# Side-chain replacements in a minibinder against the MGS-like domain of carbamoyl phosphate synthase

The target is the MGS-like domain of the carbamoyl phosphate synthase large chain from Helicobacter pylori. Its site comprises a short strand, a threonine-bearing loop and the helix that follows, with a neighbouring helix and the C-terminal tail at the edges.

Target sequence: NPIKNKGLIFVSIKDKDKEEACVLMKRLVQLGFELCATEGTHKALEKAGVKSLKVLKISEGRPNIMDLMMNGEISMAINTSDHKSQDDAKLIRASVLKNHVSYFTTLSTIEVLLLALEESSKEDELLALQDYLK

The binder is a helical protein of 78 residues.

Starting binder sequence: MEEIKELIEKLIKFLKKNGYSSKFVDKLDRGLKDSDDPEELRQLAIIIFFYILKVGNNHPFAQISDEEIKELFKKILQ

Modelled complex:
């Protein structure tokens, strides 16, 4: 999957990471991304002055995060929650993989992404990778 | 999984050898250690490729003729 440089990012961050995550999310918004988040993460982003759309958990009704995923509205998903042990997290991961959405589970990989995106380039990145692999 | 990590390690060595930003390399080392998700690691390898492309002044990816790196990329992008 190519690296996205704009679009709607789903964000779900565990409590201990929320302060650091909000700094990183602000940098993503500055690059032109939009955010959506479940209530706890949305509140943390709001307190940090970072704009986001509140989205429902699967159990809370519709439209929820799975609806956005199935409609192709999500470009990237960031989930640092303990998703391997929760039913909702498993469903979100499966949907991400099925719909070829970029998926990140650690803040360190998001920082790598940010450093790469904040650099400029004149070349088409997807075509360059395809040419390299010929 | 081991092939994806091997690729990332080779790319990190390339970045160090060619004097790329130590900040980026340090964060890559951390990302490699923190992640145990194959899809996330695959995304990390792609991010490194585009970072090299974006900051390379002499087309450094055209200078990466290591067939081992190329084969590893082919395997992880299947």
């Amino acid at each position: 999957n190519p690296i996205k440089n704009k679009g709607l990012i789903f964000v779900s961050i565990k409590d201990k990471d929320k302060e650091e995550a909000c700094v990183l999310m602000k940098r993503l918004v500055q690059l032109g991304f939009e955010l959506c988040a479940t209530e706890g993460t949305h509140k943390a982003l709001e307190k940090a002055g970072v704009k986001s759309l509140k989205v429902l958990k699967i159990s809370e009704g519709r439209p929820n995060i799975m609806d956005l995923m199935m409609n192709g509205e999500i470009s990237m998903a960031i989930n640092t929650s303990d998703h391997k042990s929760q039913d909702d997290a498993k469903l979100i991961r499966a949907s991400v993989l099925k719909n070829h959405v970029s998926y990140f589970t650690t803040l360190s990989t998001i920082e790598v992404l940010l450093l790469a995106l904040e650099e400029s380039s004149k070349e088409d990145e997807l075509l360059a990778l395809q040419d390299y692999l010929k | 999984m081991e092939e994806i990590k091997e690729l990332i390690e080779k790319l990190i060595k390339f970045l160090k050898k060619n004097g790329y930003s130590s900040k980026f390399v340090d964060k890559l080392d951390r990302g490699l250690k923190d992640s145990d998700d194959p899809e996330e690691l695959r995304q990390l390898a792609i991010i490194i490729f585009f970072y090299i492309l974006k900051v390379g002044n002499n087309h450094p990816f055209a200078q990466i003729s290591d067939e081992e790196i190329k084969e590893l990329f082919k395997k992880i992008l299947q």

Every structure and outcome here is a computational prediction, not a laboratory measurement. Each design is built on and compared with the baseline, the best design up to that point. All replacements are in the binder.

## Helix 3 and the target's tail

The first design is F49I, in helix 3, where the phenylalanine rests against target A128, L129 and Y132. Introduce it and what you get is a predicted improvement in binding. The isoleucine touches only L129. Binder Y51 gains a hydrogen bond to target E119 and binder K54 gains one to target Y132, while binder K74 leaves target L133. The smaller side chain may let its neighbours settle better against the target. F49I enters the baseline.

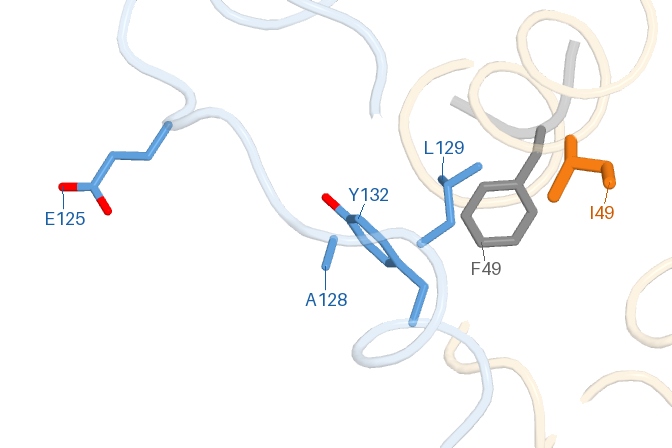
F49I near target E125, A128, L129 and Y132, with the old side chain in gray, the new one in orange and target residues in blue. Throughout, dashed lines are the polar contacts of just the one model drawn; the text counts only contacts that most of the models share.

Q43R changes a helix 3 glutamine that hydrogen-bonds to target S102 and lies against F104. Logged against the baseline, it is predicted to bind worse. The arginine touches both residues but loses the S102 bond, bonding instead to the backbone of target L133. Binder I46 and I47 pick up tail contacts, but lose target I3 and F104 respectively. The longer side chain seems to trade a good fit at the strand for less useful contacts with the tail. Q43 stays.

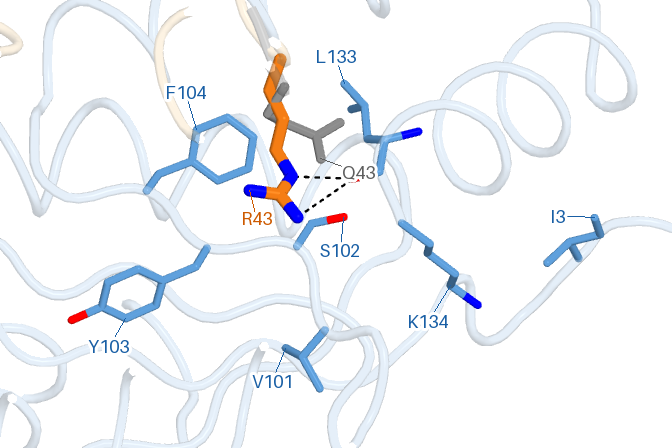
Q43R with target S102, Y103, F104 and L133.

P60E replaces a loop proline that only grazes target Y132. The computed call: no real difference. The glutamate finds no lasting partner, and binder K54 loses its hold on target Y132 at no evident cost, which suggests that this contact matters little. The baseline keeps P60.

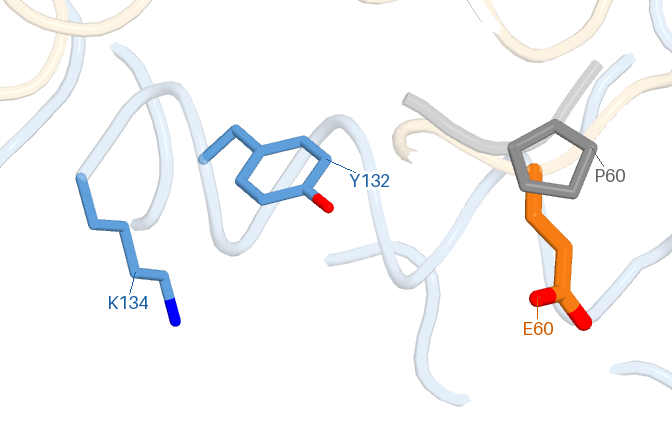
P60E near target Y132 and K134.

## The threonine loop and the helix beside it

The next design combines D36N, E40Y and L44Q. Binder D36, in a loop, forms a salt bridge with target K84. In helix 3, E40 lies against target F104 and hydrogen-bonds to the side chains of T105, T106 and T109 and the backbone of T105 and T106, while L44 contacts target T109 and V112. Make these replacements and you get a steep decline in predicted binding.

No reliable pose emerges, so the new contacts are unknown. Tyrosine is unlikely to reproduce a carboxylate's hydrogen-bond network, glutamine puts a polar group beside a valine, and asparagine cannot form a salt bridge. Any of these could contribute, and none is kept.

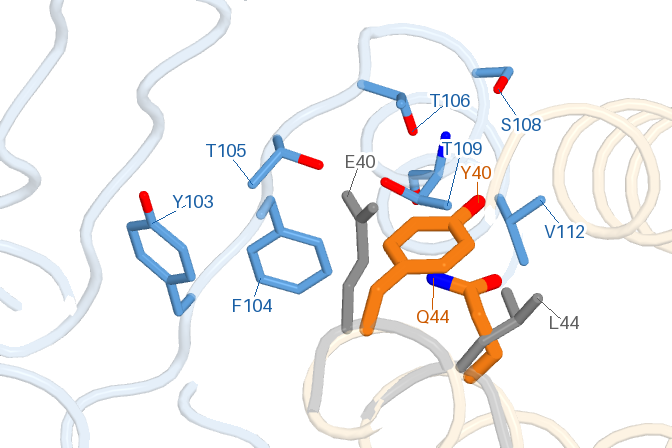
E40Y and L44Q overlaid on the baseline pose, with target F104, T105, T106, T109 and V112.

K27Q, L28K and I46F come together. In helix 2, K27 forms a salt bridge with target E111 and lies along L115, and L28 brushes target V112. In helix 3, I46 contacts target I3 and L129. Relative to the baseline, modelled binding is far worse, and the binder cannot be placed with confidence. The removed salt bridge, a new charge near V112 and a bulkier ring are all plausible causes that this design cannot separate. The baseline stands.

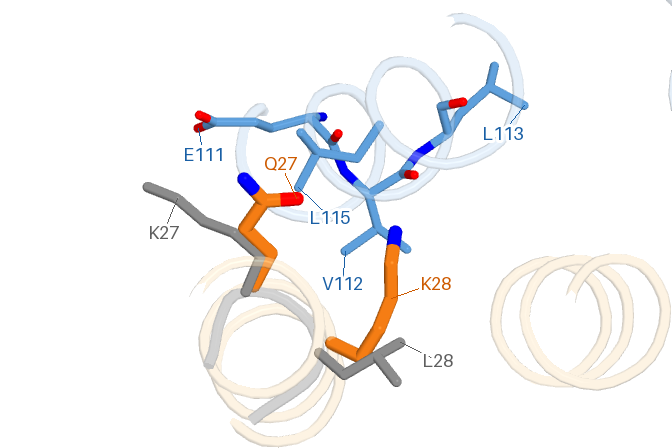
K27Q and L28K overlaid on the baseline pose, with target E111, V112 and L115.

D34L replaces a helix 2 aspartate that sits against target T106 and hydrogen-bonds to S108. The predicted call: far worse. The leucine makes no stable contact, and binder E40 loses its bond to the T106 backbone. The bonds from binder Q43 to target S102 and from binder Y51 to target E119 also go, although Q43 finds the target's Y103 backbone. A hydrocarbon cannot accept the serine's hydrogen bond, and losing that anchor probably loosens the surrounding network. The design is dropped.

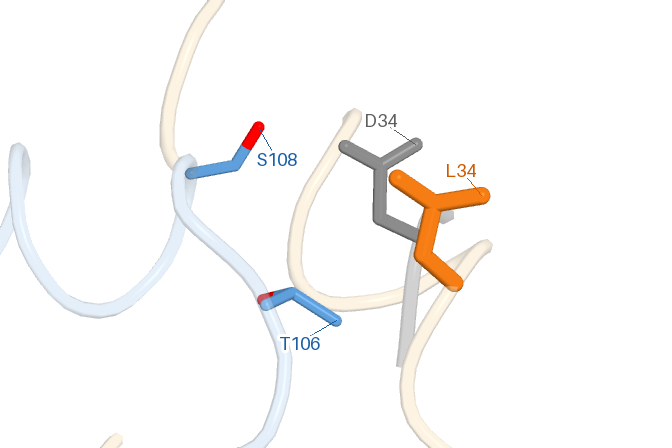
D34L with target T106 and S108.

D34N puts an amide of similar size in place of the same aspartate, the partner of target T106 and S108. Introduce it and the result is a decline in expected binding. The asparagine also holds no steady contact, and the pose moves: binder E39 takes over the salt bridge to target R93 from D37, and binder E40 leaves target F104. Shape and polarity alone appear insufficient. The negative charge probably matters, since it strengthens hydrogen bonds and suits the start of a helix, where target S108 lies. D34 stays.

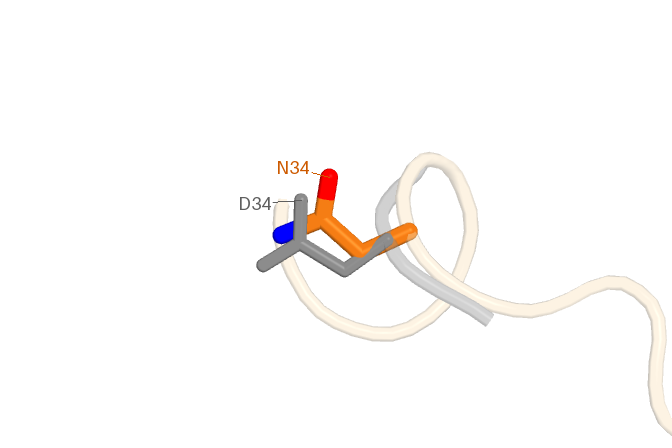
D34N with the old binder overlaid on the new pose, where no target residue is near enough to be drawn.

L28N, R30K and I46V form one design. Binder L28 grazes target V112, R30 in helix 2 rests on target S108, and I46 contacts target I3 and L129. Logged against the baseline, the prediction is worse. N28 now sits against V112 and K30 keeps S108, while V46 swaps its partners for target L133. Binder F50 loses target I3, and binder K54 loses target Y132. Looser packing around the shorter valine or an amide pressed against V112 could be responsible, but neither is isolated. The set is discarded.

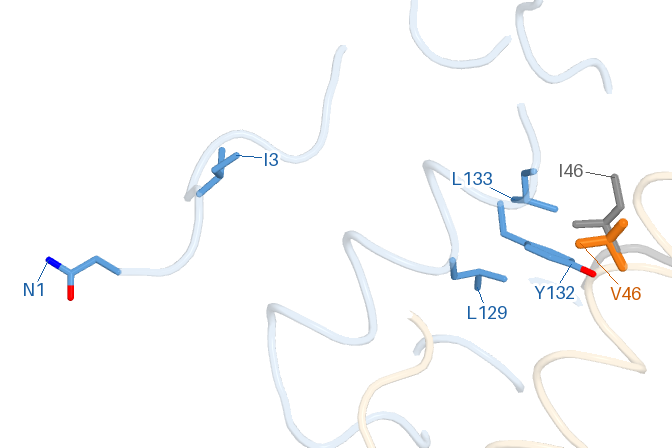
I46V with target I3, L129, Y132 and L133.

E40V changes only the glutamate that lies on target F104 and bonds to T105, T106 and T109. The computed call: far worse. The valine barely reaches the threonines and the binder shifts. Despite new contacts from binder K27 and Q43, D34 loses target T106 and S108, and D37 loses target R93. The carboxylate appears to fix the binder's position by accepting hydrogen bonds from the loop, which valine cannot do. This also fits the earlier design containing E40Y. E40 stays.

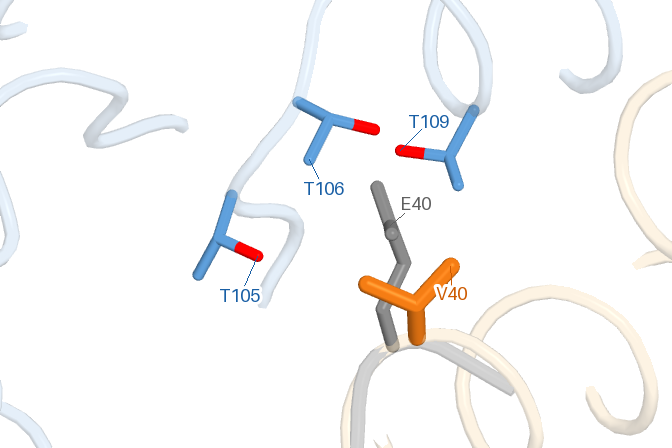
E40V with the old binder overlaid on the new pose, beside target T105, T106 and T109.

## Helices 2 and 3 along the target helix

E6D, L28S and R30K are made together. Binder E6, in helix 1, has no regular target contact, L28 brushes target V112, and R30 rests on target S108. Introduce them and what you get is a predicted improvement in binding.

D6 remains out of contact, S28 still brushes V112, and K30 still meets S108. Binder E40 adds packing against target T106, while Q43 loses its bond to target S102, and binder I46 and F50 leave target I3. These contacts do not explain the gain. R30K also appeared in a design that fared worse, so it does not ensure an improvement. All three replacements enter the baseline.

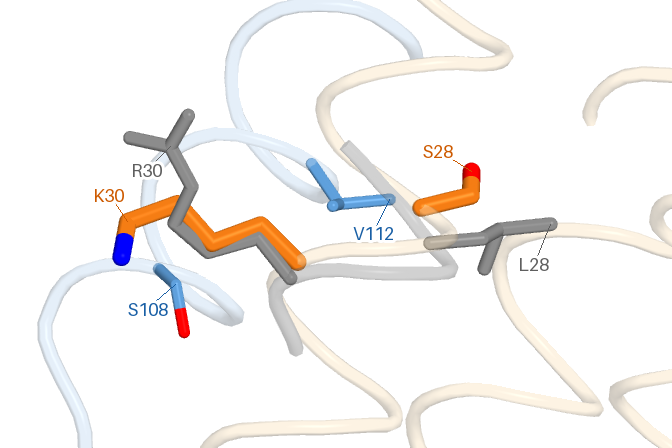
R30K and L28S with target S108 and V112.

I48L alters a helix 3 residue with no consistent target contact. Against the new baseline, predicted binding is equivalent. The leucine just reaches target V112, and binder D37 gains a contact with target T105. Exchanging similar hydrophobic side chains at the margin seems to matter little, and I48 is retained.

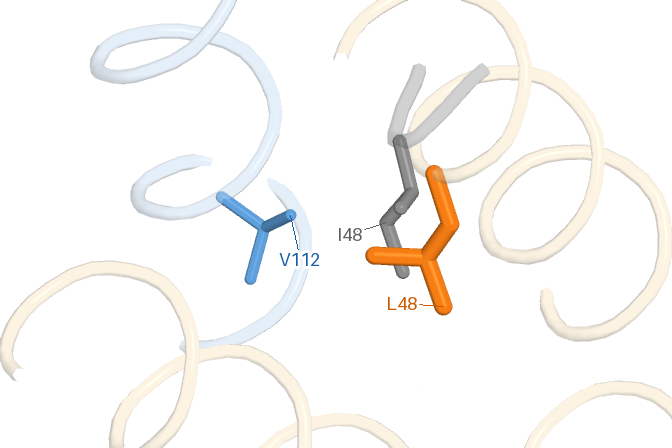
I48L beside target V112.

G31A, S35A and I46L come next. Binder G31, in helix 2, lightly touches target S108 and T109. S35, in the following loop, grazes target T106, and I46 now has no steady partner. The modelled call: about the same. A31 settles against S108 as binder K30 leaves it, A35 still grazes T106, and L46 brushes target L133. Binder L44 picks up target T109. These modest changes may be individually neutral or may cancel, and the baseline is unchanged.

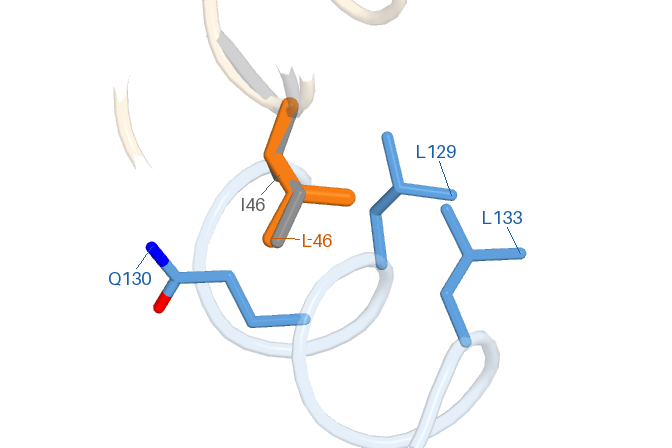
I46L near target L129, Q130 and L133.

F24D, D37L and I47L affect three separate contacts. F24, in helix 2, covers target V112 and L115. D37, in a loop, forms the salt bridge with target R93. I47, in helix 3, sits among target F104, V112 and L113. Make these replacements and you get a large decline in predicted binding, with no trustworthy pose. A charge on a hydrophobic patch and a removed salt bridge are likely costs, and leucine's different branching may add to them, but their shares are unknown. None is carried forward.

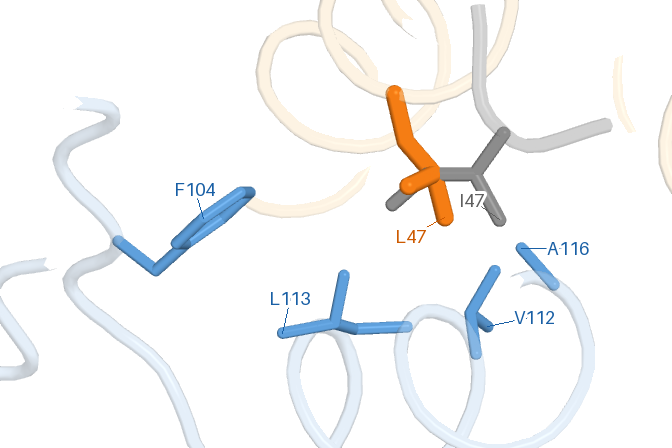
I47L with target F104, V112, L113 and A116.

F24H is combined with K54R and F73V. Binder F24 covers target V112 and L115, K54 in helix 3 touches target E125, and F73 in helix 4 has no steady target contact. Logged against the baseline, computed binding is worse. H24 leaves the hydrophobic pair and hydrogen-bonds to target E119, R54 forms a salt bridge with E125, and V73 makes no lasting contact. The new polar bonds may not repay the lost hydrophobic cover, a reading consistent with F24D, although F73V could also disturb the binder's own packing. The baseline stands.

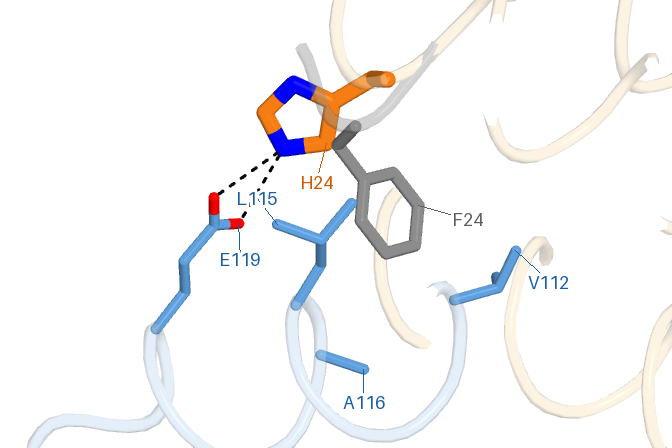
F24H with target V112, L115, A116 and E119.

D34P returns to the aspartate that contacts target T106 and bonds to S108. The predicted call: far worse. The pose is too uncertain to read. Like leucine and asparagine, proline lacks the carboxylate, and it may also distort helix 2. D34 is retained.

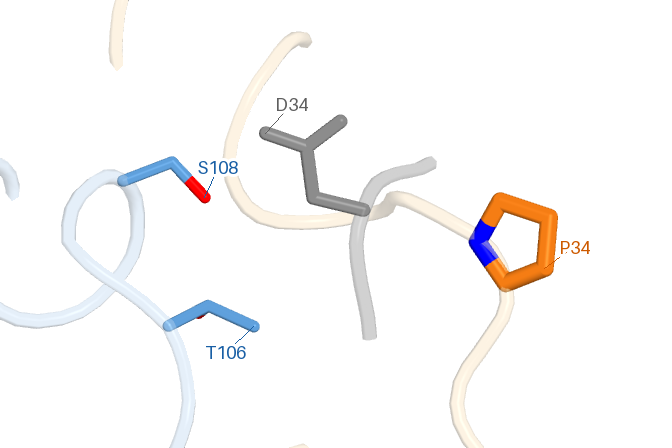
D34P overlaid on the baseline pose, with target T106 and S108.

K30M, I47A and L53F make up another design. Binder K30 rests on target S108, I47 contacts target F104, V112 and L113, and L53 in helix 3 has no regular partner. Introduce them and the result is a decline in expected binding.

M30 only grazes S108. A47 loses F104 and barely reaches target V112, L113 and A116, while F53 gains target L129 and Y132. Binder K23 also loses target L115, and binder Y51 loses its bond to target E119. Alanine probably leaves the central hydrophobic patch underfilled, and the added tail contacts do not seem to compensate, though I47A is not tested alone. The set is dropped.

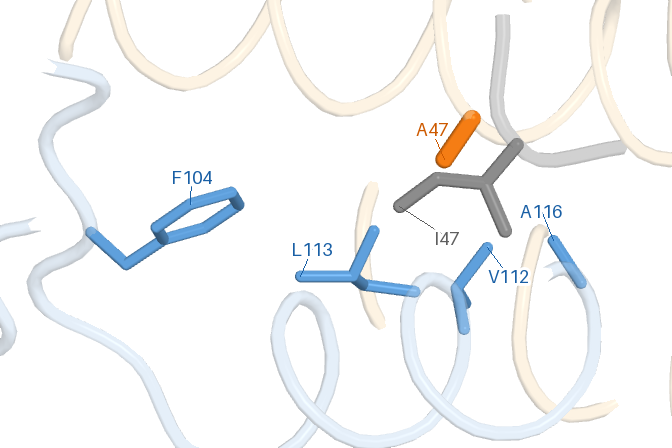
I47A with target F104, V112, L113 and A116.

## What this target wants

The best design overall carries E6D, L28S, R30K and F49I. It is predicted to bind better than the starting design, and its interface is modelled with confidence.

Final binder sequence: MEEIKDLIEKLIKFLKKNGYSSKFVDKSDKGLKDSDDPEELRQLAIIIIFYILKVGNNHPFAQISDEEIKELFKKILQ

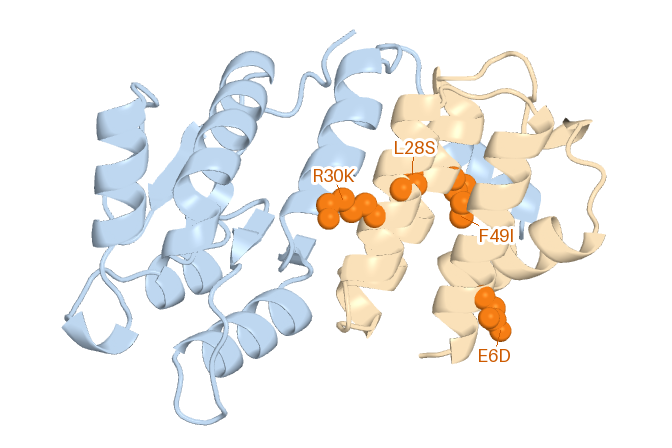
The whole final complex, with the target in pale blue, the binder in pale orange and the side chains that differ from the start as orange spheres.

The predictions most clearly favor two carboxylates at the threonine loop: binder E40 bonding to target T105, T106 and T109, and binder D34 bonding to target S108. Replacing either one alone lowers predicted binding, even with a change as conservative as D34N. At the adjacent strand, they prefer glutamine to arginine at binder position 43.

Beside these anchors, the favored designs cover the hydrophobic surface of target F104, V112, L113 and L115 with binder F24, L44 and I47. They also keep salt bridges from binder K27 to target E111 and from binder D37 to target R93. The evidence for these positions is less direct, because they change only alongside others.

Toward the tail, the predictions favor isoleucine over phenylalanine at binder position 49, and they accept serine at 28 and conservative changes at 48. They argue against removing either anchoring carboxylate, putting polar or undersized side chains at the main hydrophobic contacts, and giving up central contacts for extra ones at the target's tail.